# Fitting a nanobody to a PTS sugar transporter subunit IIA

How does a binder grip a surface that mixes oil and charge? This site on a Lactobacillus PTS sugar transporter subunit IIA combines hydrophobic helices and strands with loops bearing hydroxyl groups and carboxylates. A nanobody must cover the nonpolar parts while leaving the polar ones suitable partners. All structures and binding outcomes here are computed predictions, not measurements.

Target sequence: MKIEEEYLRVKISKFSELKDCVINLTRKLEPSLSREEILADIKKRDEMGDGLVSTSILIIHVIDQKIKQDTIFYITLENKISYFSVSEKNDYQLAKVILLVINPKHNLTSANHLMNFIKNK

Starting nanobody: QVQLVESGGGLVQAGGSLRLSCAASGSVSNIIEMGWYRQAPGKERELVAAIFLPTDITYADSVKGRFTISRDNAKNTVYLQMNSLKPEDTAVYYCNFRQLRPGNILGLFPGYWGKGTPVTVSS

The two are predicted to dock like this:
Amino acid sequence: MKIEEEYLRVKISKFSELKDCVINLTRKLEPSLSREEILADIKKRDEMGDGLVSTSILIIHVIDQKIKQDTIFYITLENKISYFSVSEKNDYQLAKVILLVINPKHNLTSANHLMNFIKNK
Amino acid sequence: QVQLVESGGGLVQAGGSLRLSCAASGSVSNIIEMGWYRQAPGKERELVAAIFLPTDITYADSVKGRFTISRDNAKNTVYLQMNSLKPEDTAVYYCNFRQLRPGNILGLFPGYWGKGTPVTVSS
């Protein structure tokens, strides 16, 4: 199964709006997942450590066996938003978000577009 | 196995300068950010300065104009030049390298952290 990759640009001002965006994107892909299930999936993964890749780039993981089409969303934020990293105990200003919506039973392909998105401005 | 080693800390009078160095031992690839953090007694760790490679630099407001972060790619080394030091700069300073390996999108993205170098600024 080929992983899908989508690029989007969003105008949001705070982290709670980012969570709503993540839920909406995930539910369009996989309508069988509820808001509560998506938030629980994110929390379960974040208990291993948040996905802070740099001081301005966060990866959010929605990992669930109900997901049929593995998808990566490359999200550019029009305005930076505040994010508190519990693991690092520090505030950061996010500029980019990468949303991984993936089934843990699937084999994952290379993330070559991931590195390009992270490195490009 | 990668280890980060800080050096250059110590005791200095207010208004003085120190230069911190942090070098990675061993083979390290795909570094996307290098940074300095500090933790004063009884306080949370805070970001001091970071370089998102190749050249995008961020400073904490409290150190802008006084501290300069720089790097030497040939030696996998990051530096922090600290000028006009104040007693409130007293802390343990930690370096951090963030690595992102291609193809590991499910894994943890832990950085490498040094053990810290204490800096004391006396009045």

Numbering is sequential along each chain, not an antibody scheme. Substitutions are always in the nanobody, and each variant is built on and compared with the best design so far.

## 1. R98Y

Suppose we introduce R98Y in CDR3. What happens to binding?

Result: Predicted binding decreases. The binder's R98 rests against target S54 and forms a salt bridge with target E88. Tyrosine lacks the charge for that pairing, a plausible reason why the variant has no reliable modelled position.

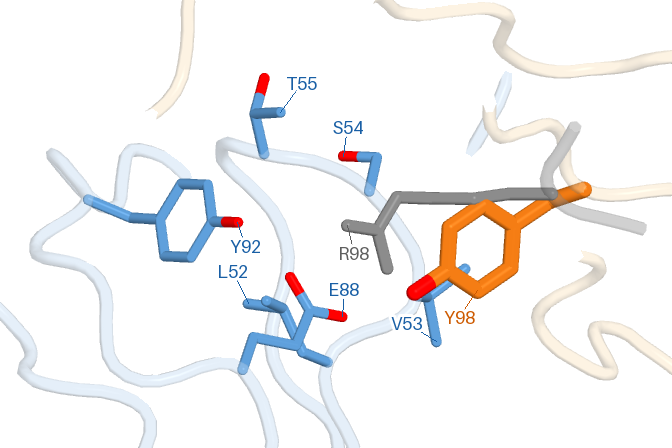
R98Y laid onto the earlier pose near target S54, E88 and Y92, with the old side chain gray, the new one orange and target residues blue. Dashes in these pictures mark polar contacts in a single prediction; the text follows the consensus of the predictions, so the two can differ.

## 2. F109D

F109D in CDR3: keep or toss?

Result: Toss; predicted binding worsens. The binder's F109 lies against target V53 and I59, both hydrophobic. Aspartate trades the ring for a small, charged group that is costly to bury there, and no dependable complex emerges.

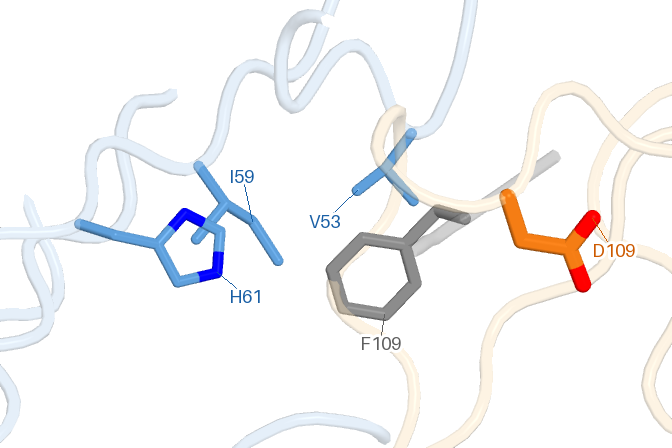
F109D laid onto the earlier pose beside target V53, I59 and H61.

## 3. A50L and L106A

In which direction do A50L in CDR2 and L106A in CDR3 push binding?

Result: Downward, by prediction. The binder's A50 only grazes target T55, while its L106 nestles against target I102 and L108. Crowding at the first position or lost hydrophobic contact at the second could be responsible, but the variant's placement is too uncertain to tell.

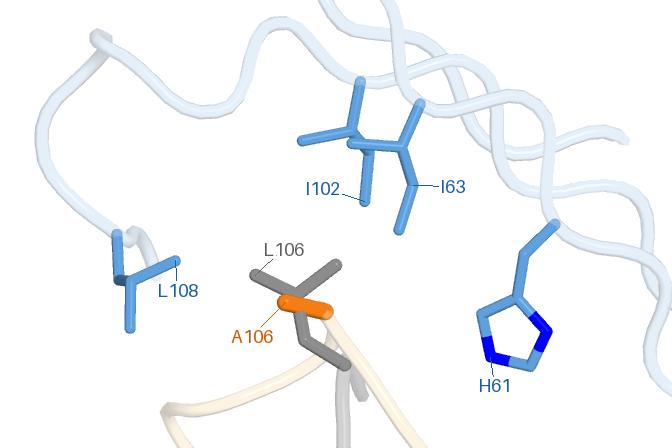
L106A with target H61, I63, I102 and L108.

## 4. R98K

What is the expected binding outcome of R98K in CDR3?

Result: Probably diminished binding. Lysine keeps the positive charge, yet the variant finds no convincing fit. Arginine's longer reach and flat, hydrogen-bonding tip may matter for meeting target E88 while lying against target S54.

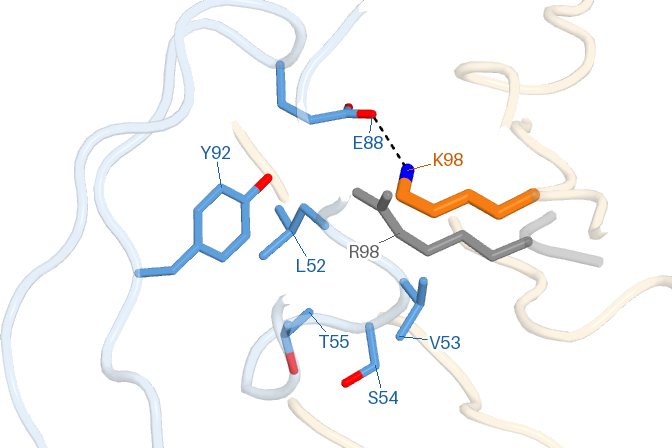
R98K near target S54, E88 and Y92.

## 5. E33D and L106Y

What happens to binding if we introduce E33D in CDR1 and L106Y in CDR3?

Result: Predicted binding stays about the same. The binder's E33 touches target S54 and hydrogen-bonds to target T55, including its backbone; the shorter aspartate merely brushes target L52. At binder position 106, tyrosine exchanges leucine's partners, target I102 and L108, for target I63 and P104.

The whole nanobody shifts. Its Y37 loses a hydrogen bond to target Y92, its L47 moves from target T55 to E88, and its F52 leaves target I57 for L52 and V53. Gains may offset losses, and the starting design stays in place.

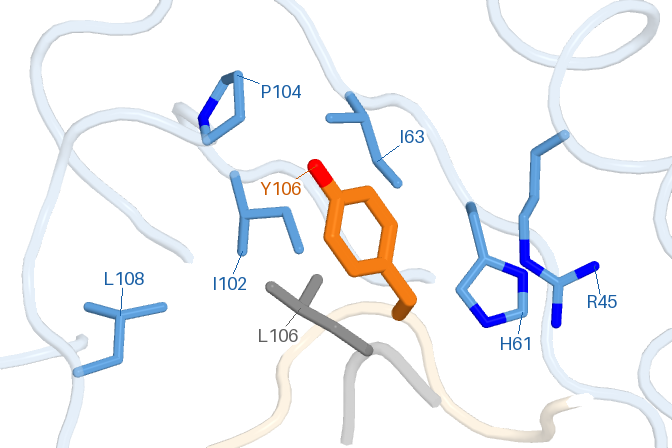
L106Y among target I63, I102, P104 and L108.

## 6. L100H and P102S

L100H with P102S, both in CDR3: keep or toss?

Result: Toss; computed binding worsens. The binder's L100 leans on target M115 and I118, and its P102 just reaches M115. Both replacements are more polar, which may suit this oily helix poorly. The complex is unresolved, and neither substitution can be singled out.

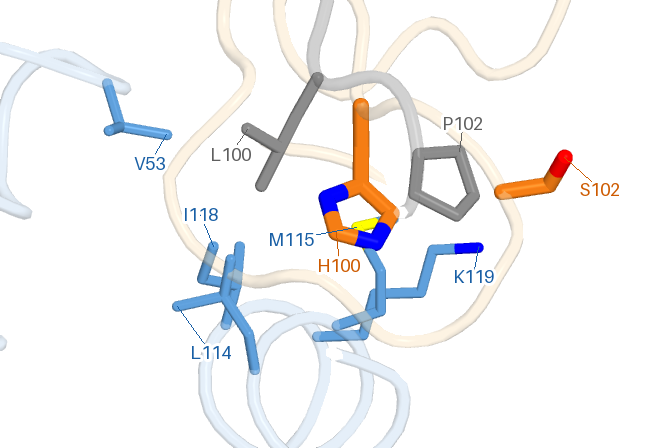
L100H and P102S laid onto the earlier pose near target L114, M115 and I118.

## 7. F109L

In which direction does F109L in CDR3 push binding?

Result: Downward, in the prediction. Leucine is hydrophobic, but the variant still has no trustworthy docking position. Together with F109D, this suggests that target V53 and I59 favor the size and flat face of phenylalanine.

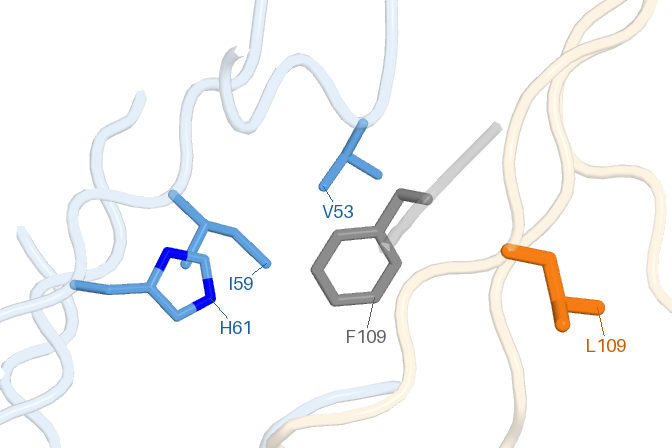
F109L beside target V53, I59 and H61.

## 8. L53G and I105L

What is the expected binding outcome of L53G in CDR2 with I105L in CDR3?

Result: Probably improved binding, and both substitutions carry forward. Binder position 53 makes no lasting target contact before or after. Position 105 keeps its backbone hydrogen bond to target H61, but its side chain moves from target L108 to target L100, A111 and L114. Meanwhile, binder F109 loses touch with target V53.

Leucine branches farther from the backbone than isoleucine and may fit better between strand and helix. Glycine could also help by freeing CDR2, so the credit stays with the pair.

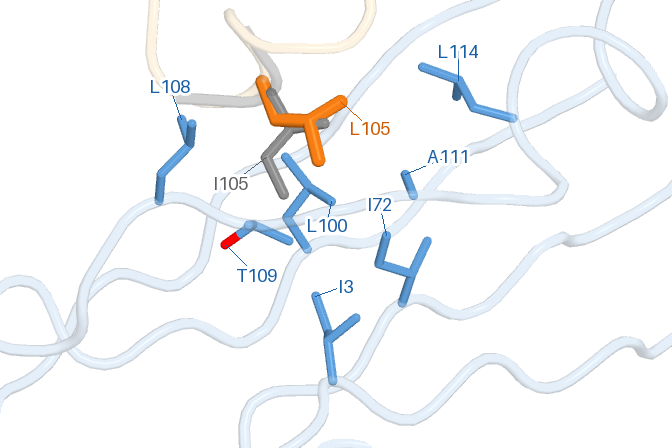
I105L among target L100, L108, A111 and L114.

## 9. L108P

Suppose we introduce L108P in CDR3. What happens to binding?

Result: Predicted binding increases greatly, and the proline carries forward. The binder's L108 sits against target M48, whereas proline only skims target R45 and M48. Binder G107 loses its backbone hydrogen bond to R45, while binder F109 regains target V53.

These contacts alone do not explain so large a gain. Proline restricts the backbone and may hold CDR3 in a shape that presents its neighbors well.

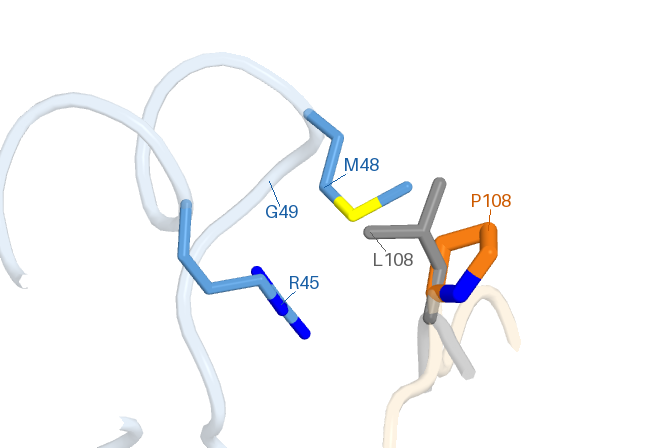
L108P next to target R45, M48 and G49.

## 10. D56E and F109L

D56E in CDR2 with F109L in CDR3: keep or toss?

Result: Toss; modelled binding worsens. Either acid at binder position 56 scarcely reaches target K121. The binder's F109 now spans target G51, V53, I59 and H61, of which leucine retains only G51.

Binder G107 recovers its bond to target R45 and binder P108 settles against target M48, but binder L100 loses target L114. The missing ring is the likelier cause, since F109L also fares worse on its own.

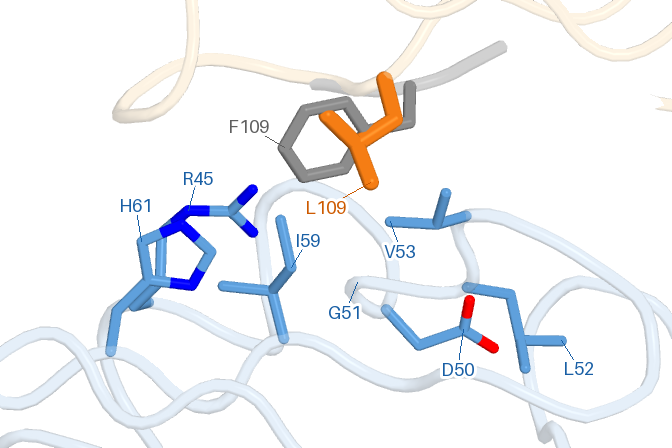
F109L with target G51, V53, I59 and H61.

## 11. R98N

In which direction does R98N in CDR3 push binding?

Result: Sharply downward, by prediction. In the best design so far, binder R98 lies along target V53 and S54, pairs with target E88 and hydrogen-bonds to target Y92. Asparagine is short and neutral, probably unable to do all this, and the variant cannot be placed with confidence.

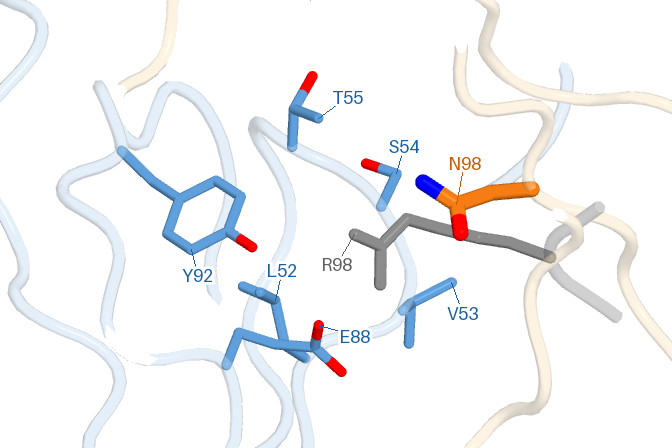
R98N near target V53, S54, E88 and Y92.

## 12. L106E and F109R

What is the expected binding outcome of L106E with F109R, both in CDR3?

Result: Probably greatly diminished binding. Binder position 106 keeps a backbone hydrogen bond to target R45, but glutamate gives up leucine's contacts with target I102 and L108. Arginine at 109 holds none of the ring's contacts, and binder L100 loses target L114. Both new charges probably prefer water to these largely nonpolar patches, though their effects cannot be separated.

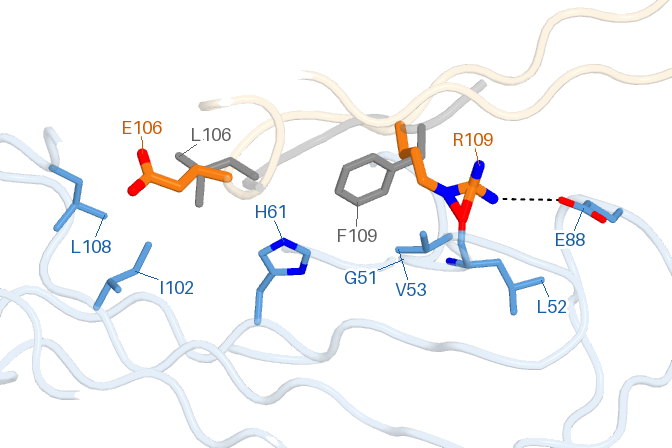
L106E and F109R with target V53, H61, I102 and L108.

## 13. D56A and L105I

What happens to binding if we introduce D56A in CDR2 and L105I in CDR3?

Result: Predicted binding decreases steeply. Alanine loses aspartate's faint contact with target K121. Isoleucine keeps the backbone bond to target H61 and the contacts with target L100 and L114, and adds target L108. Binder F52 gains target K119, while binder L100 loses target L114.

These modest changes do not account for the size of the drop. It fits a preference for leucine at 105, but losing the negative charge near K121 could also matter.

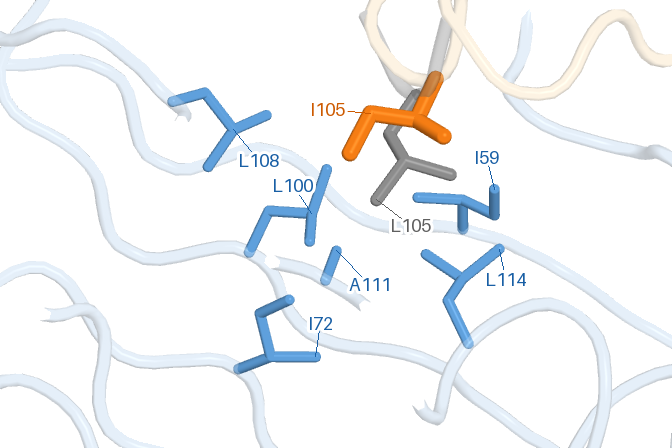
L105I among target L100, L108, A111 and L114.

## 14. A50V

A50V in CDR2: keep or toss?

Result: Toss; predicted binding is much worse. Valine, like alanine, only grazes target T55, but contacts change around it. Binder I32 loses target V53, binder L47 loses target T55, and binder Y37 loses its hydrogen bond to target Y92. Binder E44 also approaches the like-charged target D91.

New contacts from binder F52 to target K119 and binder L100 to target M115 apparently cannot compensate. Extra bulk may nudge the nanobody out of register, which would also fit the variant containing A50L.

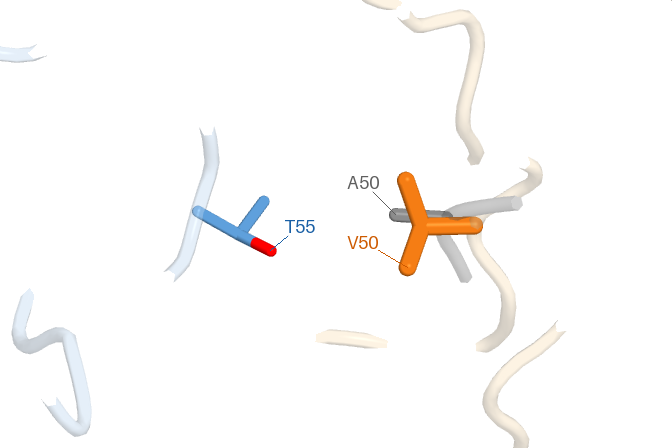
A50V beside target T55.

## 15. L100P

In which direction does L100P in CDR3 push binding?

Result: Far downward, in the prediction. The binder's L100 bridges target V53, L114 and I118, and with proline no credible complex emerges. Proline has less reach and may bend the loop unfavorably here.

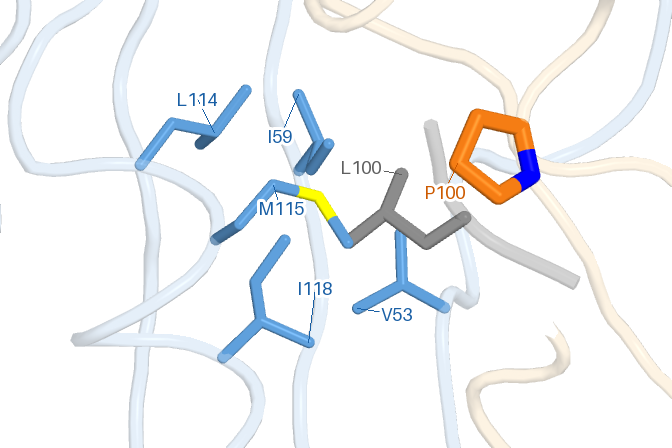
L100P near target V53, L114 and I118.

## What this target wants

The best design overall is variant 9, carrying L53G, I105L and L108P. Its interface is modelled with confidence, and its predicted binding is far better than the starting design's.

Final nanobody: QVQLVESGGGLVQAGGSLRLSCAASGSVSNIIEMGWYRQAPGKERELVAAIFGPTDITYADSVKGRFTISRDNAKNTVYLQMNSLKPEDTAVYYCNFRQLRPGNLLGPFPGYWGKGTPVTVSS

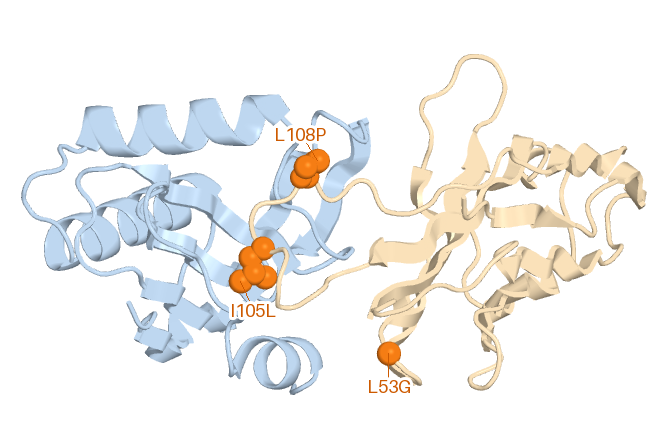
The whole final complex, with the target pale blue, the binder pale orange and side chains that differ from the start as orange spheres.

The predictions favor a hydrophobic CDR3. Binder F109 supplies a broad ring against target G51, V53, I59 and H61. Binder L100 covers target V53, L114 and I118, binder L105 meets target L100 and L114, and binder L106 covers target I102 and L108. The backbones of the last two hydrogen-bond to target H61 and R45, respectively. Proline at binder position 108 gives the clearest single gain, perhaps through loop shape, while G53 and L105 are supported only as a pair.

On the polar side, the predictions favor arginine at binder position 98, facing target E88 and Y92; even lysine falls short. Binder E33 and Y37 add hydrogen bonds to target T55 and Y92, although a shifted variant does about as well without them.

The predictions argue against replacing R98, shrinking F109, enlarging A50 or putting proline at binder position 100. They also disfavor charged or polar side chains on the hydrophobic face of CDR3, though much of that evidence comes from paired substitutions.